Swapping side chains on a nanobody against a cupin

The target is a cupin from Bacteroidota, possibly a single domain of the full protein.

Target sequence: MTVTKINIKSTLDSISELWKLKEVGRVNNHRLQMIKLKGEFEMHKHDEGDKLFYVLEGTLFLEFPTKEVEEIKEGECVIVPKSLEQKPFSPDGVSLLILELA

Starting nanobody, numbered sequentially rather than by an antibody scheme: EVQLVESGGGVVQPGGSLRLSCAASGSTVDKLMMYWYRQAAGIERELIATILSSGYTIYVDSVKGRFTISRDNSENTMYLQMNSLRAEDTGLYYCAADRFKDGEFRRYWGQGTLVTVSS

Predicted complex (target, then binder):
């Protein structure tokens, strides 16, 4: 019998590098990942499939090509459709749990 | 190395206006995500305005409609236009900019410029 238990808080506390994904598990054909962000990344997209971002701490912002910005606060999540361009940013920092195809 | 120098602080009456400047060197302002922070005495430094590399701007509610962040690429300078100033706007104003290069993130800060709003 194998059950994978992940302590999200302790795992997040172990992450010291910004902008570096840490895979913490797999659910079917999806990988569960954590990351800490601060500042902005470049506009990009994910062609493999939809991507879920869950905000653990702080606030995530997503800028789209239309110049619209979505604000995702602690305890909220956003599902970014396959191939939709977006630029993630967080002036004060954000910690994320991410689910996407492996 | 990115260097930032604020200027334009001073003493102003309530309801007045002031324009702060943040002169940058070591990179161009149109490639940076840049910020204005302010710090009142005894309080943590708070973010008040952001300008993304794309030019998109964000403001906290307390300054929205009164403050405008902008930049001038020819002068390599970011600005904060402050209108309808109030006593609670008094504080030390800092500009900041991010650089993400070779996998390393770094936030650079200016020295601060003092704004005093008093009657």
């Amino acid at each position: 019998m194998t059950v994978t238990k992940i302590n999200i808080k302790s795992t997040l506390d172990s992450i010291s590098e910004l902008w570096k994904l840490k895979e913490v598990g797999r659910v079917n054909n999806h990988r569960l990942q954590m990351i800490k962000l601060k500042g902005e990344f470049e506009m990009h997209k994910h062609d493999e499939g939809d991507k879920l971002f869950y905000v653990l701490e702080g606030t995530l912002f997503l800028e789209f090509p239309t110049k619209e910005v979505e604000e995702i606060k602690e305890g909220e999540c956003v599902i970014v459709p396959k191939s939709l361009e977006q630029k993630p940013f967080s002036p004060d920092g954000v910690s994320l749990l991410i689910l996407e195809l492996a | 190395e990115v260097q930032l120098v604020e200027s334009g602080g001073g003493v102003v009456q309530p309801g007045g206006s002031l324009r702060l400047s943040c002169a940058a060197s070591g990179s161009t302002v149109d490639k940076l995500m840049m910020y204005w922070y302010r710090q009142a005495a005894g309080i943590e430094r708070e973010l008040i305005a952001t300008i993304l590399s794309s030019g998109y701007t964000i403001y906290v509610d307390s300054v929205k409609g009164r403050f405008t962040i902008s930049r001038d690429n020819s002068e390599n300078t970011m600005y904060l236009q402050m209108n309808s100033l109030r006593a609670e706007d008094t504080g030390l104003y800092y500009c900041a900019a991010d650089r993400f290069k070779d996998g390393e993130f770094r936030r650079y800060w200016g020295q601060g410029t003092l704004v005093t709003v008093s009657s």

All structures and binding outcomes here are computer predictions, not measurements.

What happens when the binder's CDR3 loop swaps arginine 107 to tryptophan?

Result: a predicted loss. Arg107 lies against the target's Lys38, despite their shared positive charge, and hydrogen-bonds to the backbone of target Pro91. The tryptophan candidate has no reliable bound structure, so we can only infer that a bulky, largely nonpolar ring suits this charged spot poorly.

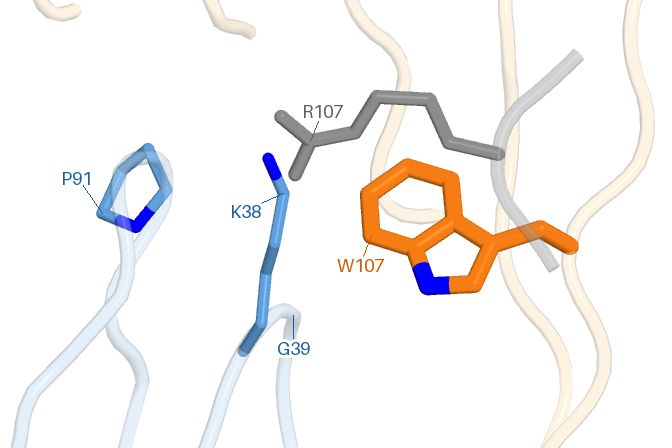
Arginine 107 to tryptophan near target Lys38, Gly39 and Pro91, with the old side chain gray, the new one orange and target residues blue. Only one of the repeated predictions is pictured each time, with dashes for its possible hydrogen bonds; the description keeps to bonds found in a majority of the models.

How does the binder fare with leucine 52 to phenylalanine and serine 54 to glycine, both in CDR2?

Result: the pair is predicted to be harmful. In the starting binder, Leu52 rests on target Phe89 and Ser54 hydrogen-bonds to target Glu63. Glycine has no hydroxyl for that bond, and phenylalanine may crowd its neighbors, but the modelled complex is too uncertain to confirm either explanation.

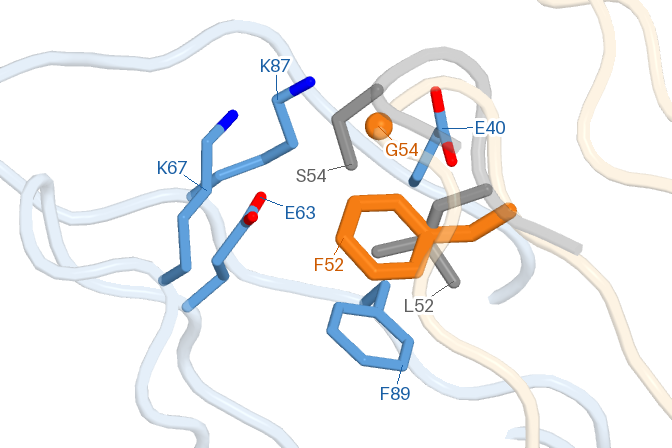
Leucine 52 to phenylalanine and serine 54 to glycine, near target Glu63, Lys87 and Phe89.

What about methionine 33 to arginine in CDR1, together with serine 54 to glutamine?

Result: a large predicted loss. The binder's Met33 nestles among target Gly39, Glu40, Phe89 and Pro91. Arginine would put a charge into that packing, while glutamine may overshoot target Glu63. The candidate cannot be placed with confidence, and either swap could be responsible.

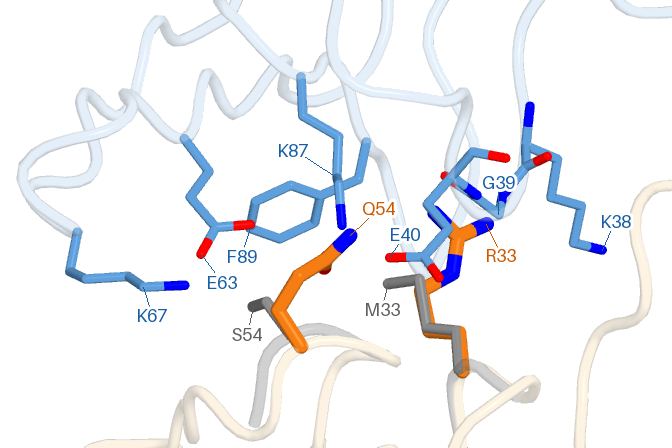
Methionine 33 to arginine and serine 54 to glutamine, overlaid on the earlier pose near target Glu40, Glu63 and Phe89.

Does changing aspartate 98 to threonine in CDR3 matter?

Result: it is predicted to be very harmful. The binder's Asp98 only grazes target Gly39, yet the threonine version yields no dependable complex. So faint a contact does not explain the drop.

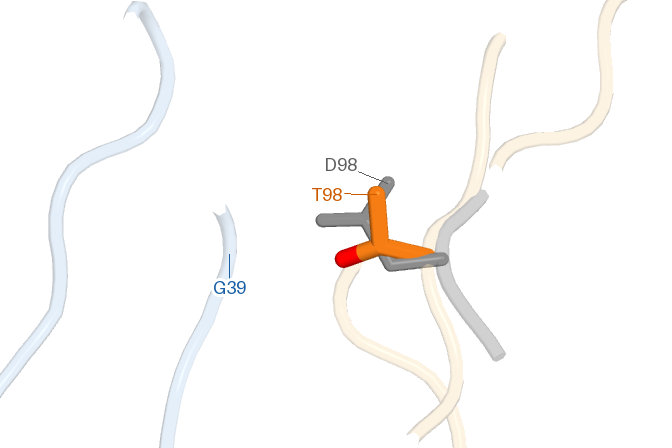
Aspartate 98 to threonine, overlaid on the earlier pose beside target Gly39.

What does serine 53 to phenylalanine do in CDR2?

Result: the predicted loss is large. The binder's Ser53 hydrogen-bonds to target Glu40 and Lys87, and its backbone also bonds to that glutamate. The new arrangement is unresolved, but a big ring with no hydroxyl seems a poor match for such close polar partners.

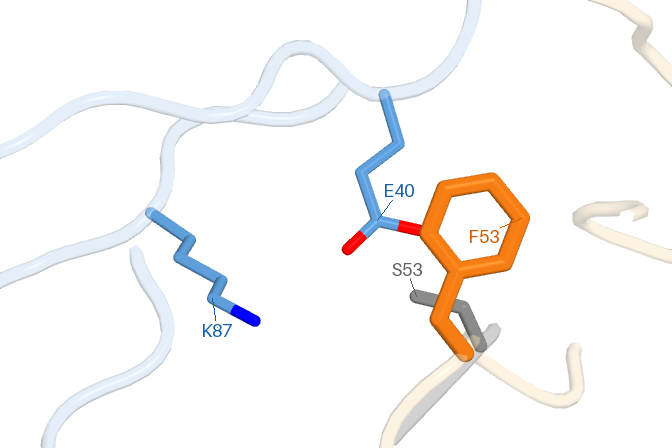
Serine 53 to phenylalanine beside target Glu40 and Lys87.

And serine 53 to arginine, combined with phenylalanine 105 to tryptophan in CDR3?

Result: another large predicted loss. Arginine could in principle pair with target Glu40, but it is much longer than serine and may repel target Lys87. Tryptophan enlarges a binder ring that sits against target Leu18, Lys38 and Gly39. No trustworthy structure emerges, and the two effects cannot be separated.

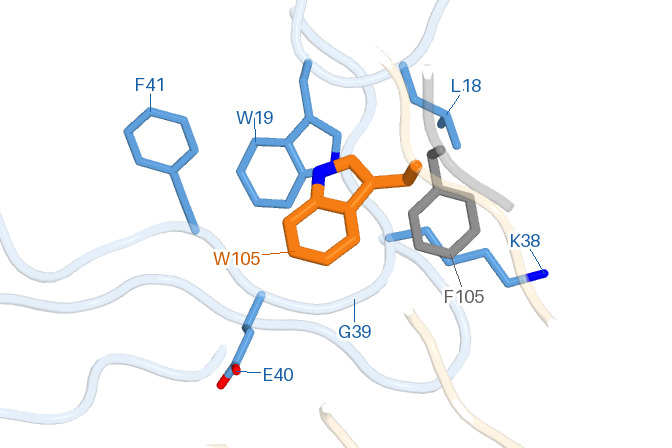
Phenylalanine 105 to tryptophan, overlaid on the earlier pose near target Leu18, Trp19 and Lys38.

How does aspartate 98 to alanine compare with the starting design, still the current lead?

Result: it brings a large predicted loss. Again the model cannot settle on a complex. Since both a small side chain and a branched polar one fare badly, the aspartate's negative charge may matter, or perhaps its influence on the loop's shape.

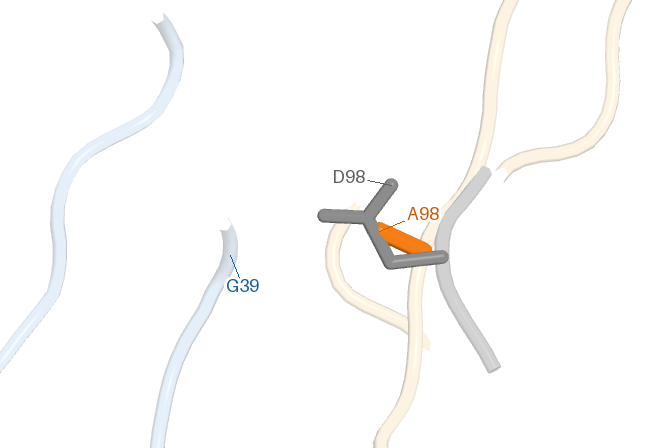
Aspartate 98 to alanine, overlaid on the earlier pose beside target Gly39.

What comes of swapping phenylalanine 100 to leucine in CDR3?

Result: a predicted gain, and this candidate becomes the current lead. Leucine leans on target Trp19 just as phenylalanine does, while the binder's Ile58 loses touch with target Phe61. These contacts do not account for the gain, although a smaller, nonaromatic group may fit more easily against the tryptophan. Leu100 is carried forward.

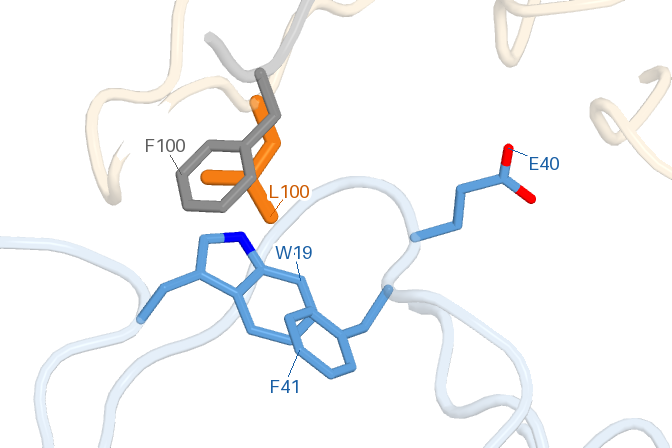
Phenylalanine 100 to leucine near target Trp19, Glu40 and Phe41.

With Leu100 in place, what is the effect of tyrosine 35 to aspartate in CDR1?

Result: the swap is predicted to be very harmful. The binder's Tyr35 presses on target Pro91, which the short aspartate hardly reaches. Aromatic rings pair well with proline, and losing that fit probably outweighs the contacts that binder Tyr37, Leu47 and Thr50 pick up around target Pro91 and Asp92.

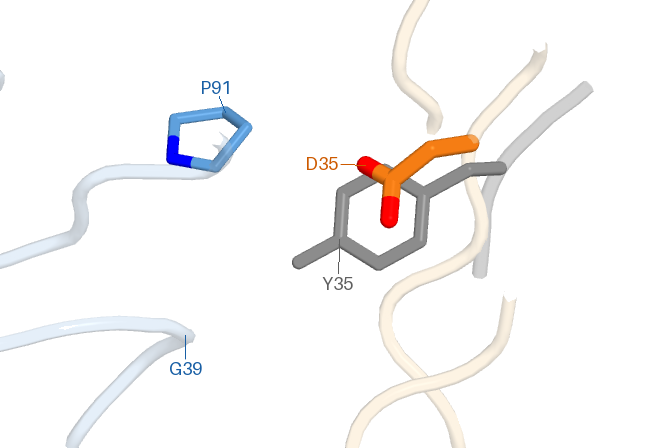
Tyrosine 35 to aspartate near target Gly39 and Pro91.

How does aspartate 98 to threonine behave in a loop that now carries Leu100?

Result: a large predicted loss, as before. The aspartate still only brushes target Gly39, and the threonine candidate again lacks a credible bound position. Whatever Asp98 contributes, the binder appears to need it with either residue at position 100.

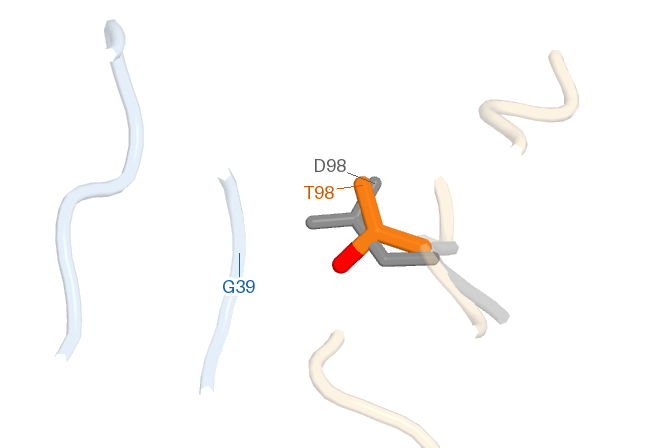
Aspartate 98 to threonine, superimposed on the earlier design's pose next to target Gly39.

What if the only swap is serine 54 to asparagine?

Result: the model predicts a large loss. Asparagine keeps the hydrogen bond to target Glu63, and binder Tyr37, Leu52 and Ile58 even gain contacts. However, the neighboring Ser53 loses its bond to target Lys87. A larger residue at 54 may disturb this polar cluster even while holding on to its own partner.

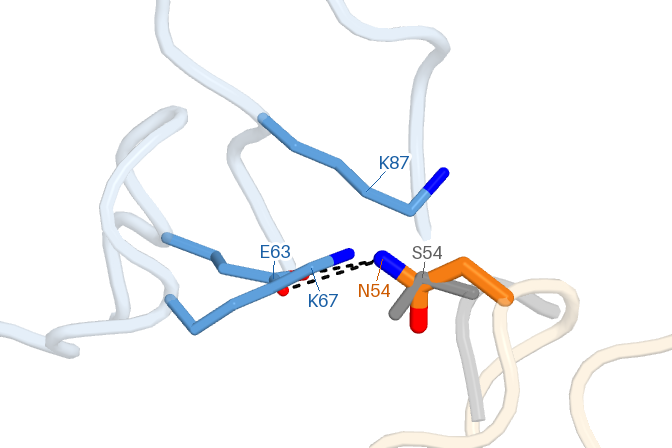
Serine 54 to asparagine near target Glu63, Lys67 and Lys87.

What does adding a hydroxyl do, in phenylalanine 105 to tyrosine?

Result: it is predicted to be harmful. In the current lead, Phe105 fits against target Leu18, Trp19 and Lys38. Tyrosine keeps the leucine and lysine but gives up the tryptophan, suggesting that the extra polar group shifts the ring on this mostly greasy patch.

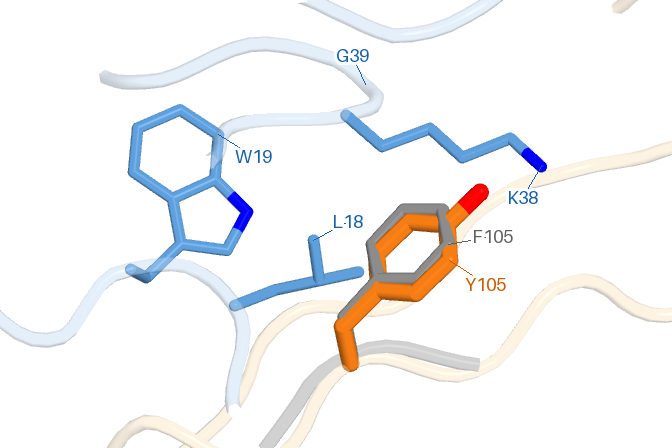
Phenylalanine 105 to tyrosine near target Leu18, Trp19 and Lys38.

How about leucine 32 to aspartate in CDR1, plus glycine 103 to histidine in CDR3?

Result: together they give a predicted loss. Binder position 32 skims target Glu40 with either side chain, and histidine adds only a glancing touch on target Trp19 to the existing one on Leu18. These contacts explain little. Repulsion from the glutamate or the loss of glycine's flexibility could contribute.

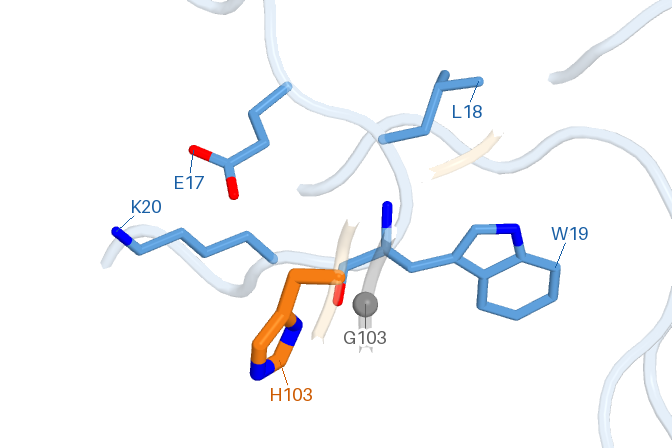
Glycine 103 to histidine near target Glu17, Leu18, Trp19 and Lys20.

What follows from leucine 52 to phenylalanine along with leucine 100 to phenylalanine?

Result: a large loss is predicted. The binder's leucines meet target Phe89 and Trp19, respectively, but where the new rings would sit is unclear. The swap at 100 undoes an earlier gain, and Phe52 has now appeared in two losing pairs, though never alone.

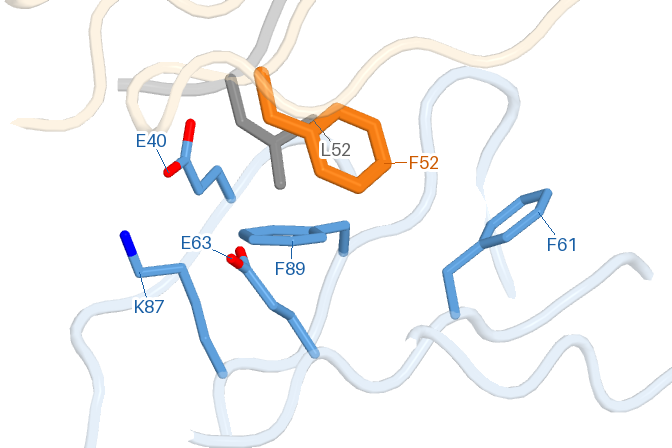
Leucine 52 to phenylalanine near target Phe61, Lys87 and Phe89.

Where do threonine 50 to methionine in CDR2 and arginine 107 to isoleucine take the design?

Result: to a large predicted loss. The binder's Thr50 lightly touches target Pro91, and methionine may be too long for that space. Isoleucine removes the positive charge beside target Lys38 but offers no polar interaction in return. Without a convincing complex, both explanations remain guesses.

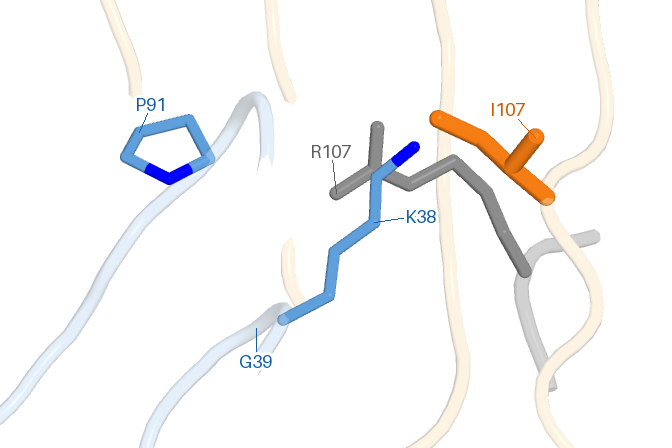
Arginine 107 to isoleucine near target Lys38, Gly39 and Pro91.

What happens with serine 53 to threonine and arginine 107 to glutamate?

Result: the combination is predicted to be very harmful. Glutamate should complement target Lys38, though it gives up arginine's bond to the target's Pro91 backbone. Threonine keeps a hydroxyl, but its added methyl could upset the bonds to target Glu40 and Lys87. The binding geometry is uncertain, and this candidate alone cannot assign blame.

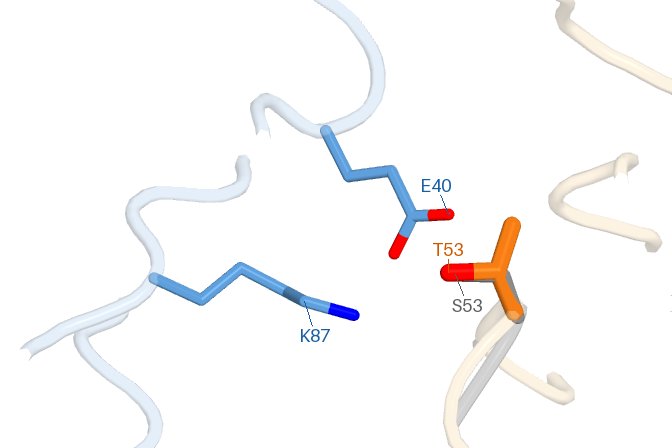
Serine 53 to threonine, overlaid on the earlier pose beside target Glu40 and Lys87.

What do isoleucine 58 to tyrosine in CDR2 and phenylalanine 105 to tryptophan do to the current lead?

Result: a large predicted loss. Binder position 58 trades target Phe89 for Phe61. The binder's Trp105 retains the old ring's partners and adds a hydrogen bond to the backbone of target Lys38, and binder Tyr37 gains one to target Asp92. Meanwhile, binder Leu100 comes away from target Trp19, so the larger side chains may displace useful packing.

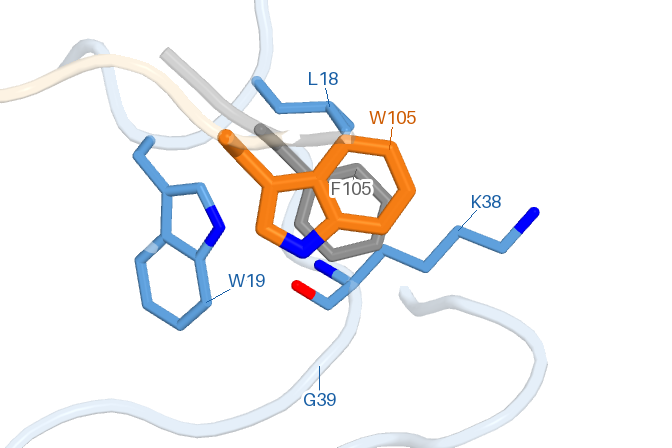
Phenylalanine 105 to tryptophan near target Leu18, Trp19, Lys38 and Gly39.

How does the binder respond to leucine 52 to threonine and arginine 107 to glutamate?

Result: this pair is predicted to be helpful, and both swaps enter the current lead. The binder's Thr52 stays against target Phe89, while Glu107 forms a salt bridge with target Lys38, turning a like-charge encounter into an attraction. Binder Tyr35 gains a hydrogen bond to the same lysine, and Thr50 and Ile58 settle onto target Pro91 and Phe61, respectively. Charge reversal is a plausible cause, but neither swap is tested alone. Since Glu107 is tolerated here, Thr53 becomes the likelier culprit in the earlier candidate that paired them.

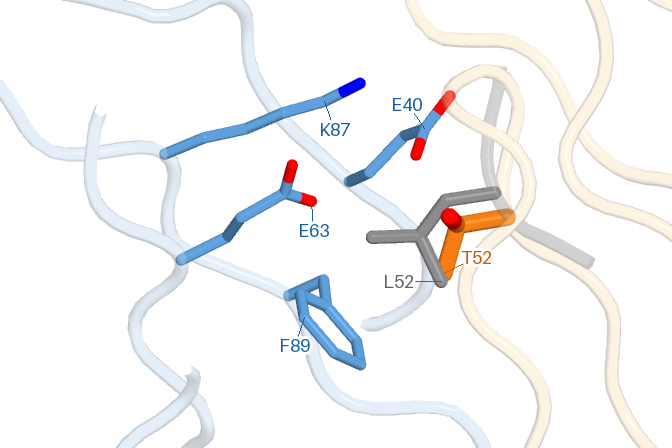
Leucine 52 to threonine near target Glu40, Glu63, Lys87 and Phe89.

The best design overall carries Thr52, Leu100 and Glu107, with a confidently modelled interface and a large predicted gain over the start.

Its sequence: EVQLVESGGGVVQPGGSLRLSCAASGSTVDKLMMYWYRQAAGIERELIATITSSGYTIYVDSVKGRFTISRDNSENTMYLQMNSLRAEDTGLYYCAADRLKDGEFREYWGQGTLVTVSS

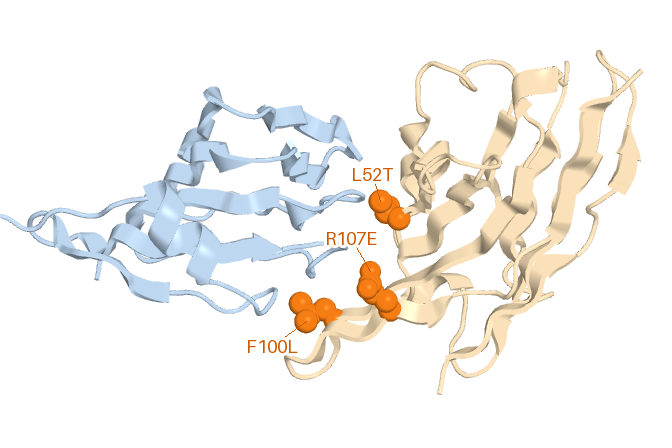
The whole final complex, with the target pale blue, the binder pale orange and the side chains that differ from the start as orange spheres.

The predictions favor a binder that meets target Lys38 with negative charge. In the final model, binder Asp98 and Glu107 both form salt bridges to it, which may explain why replacing the aspartate is so costly. The predictions also favor small serines at binder positions 53 and 54, facing target Glu40, Lys87 and Glu63.

Around these polar anchors, the preferred packing puts binder Met33 and Tyr35 on target Pro91, binder Thr52 and Ile58 on target Phe89, and binder Leu100 and Phe105 on target Trp19. The predictions argue against enlarging the serines, removing the acid at 98, trading the ring at 35 for aspartate, or adding bulkier aromatics where a smaller side chain already fits.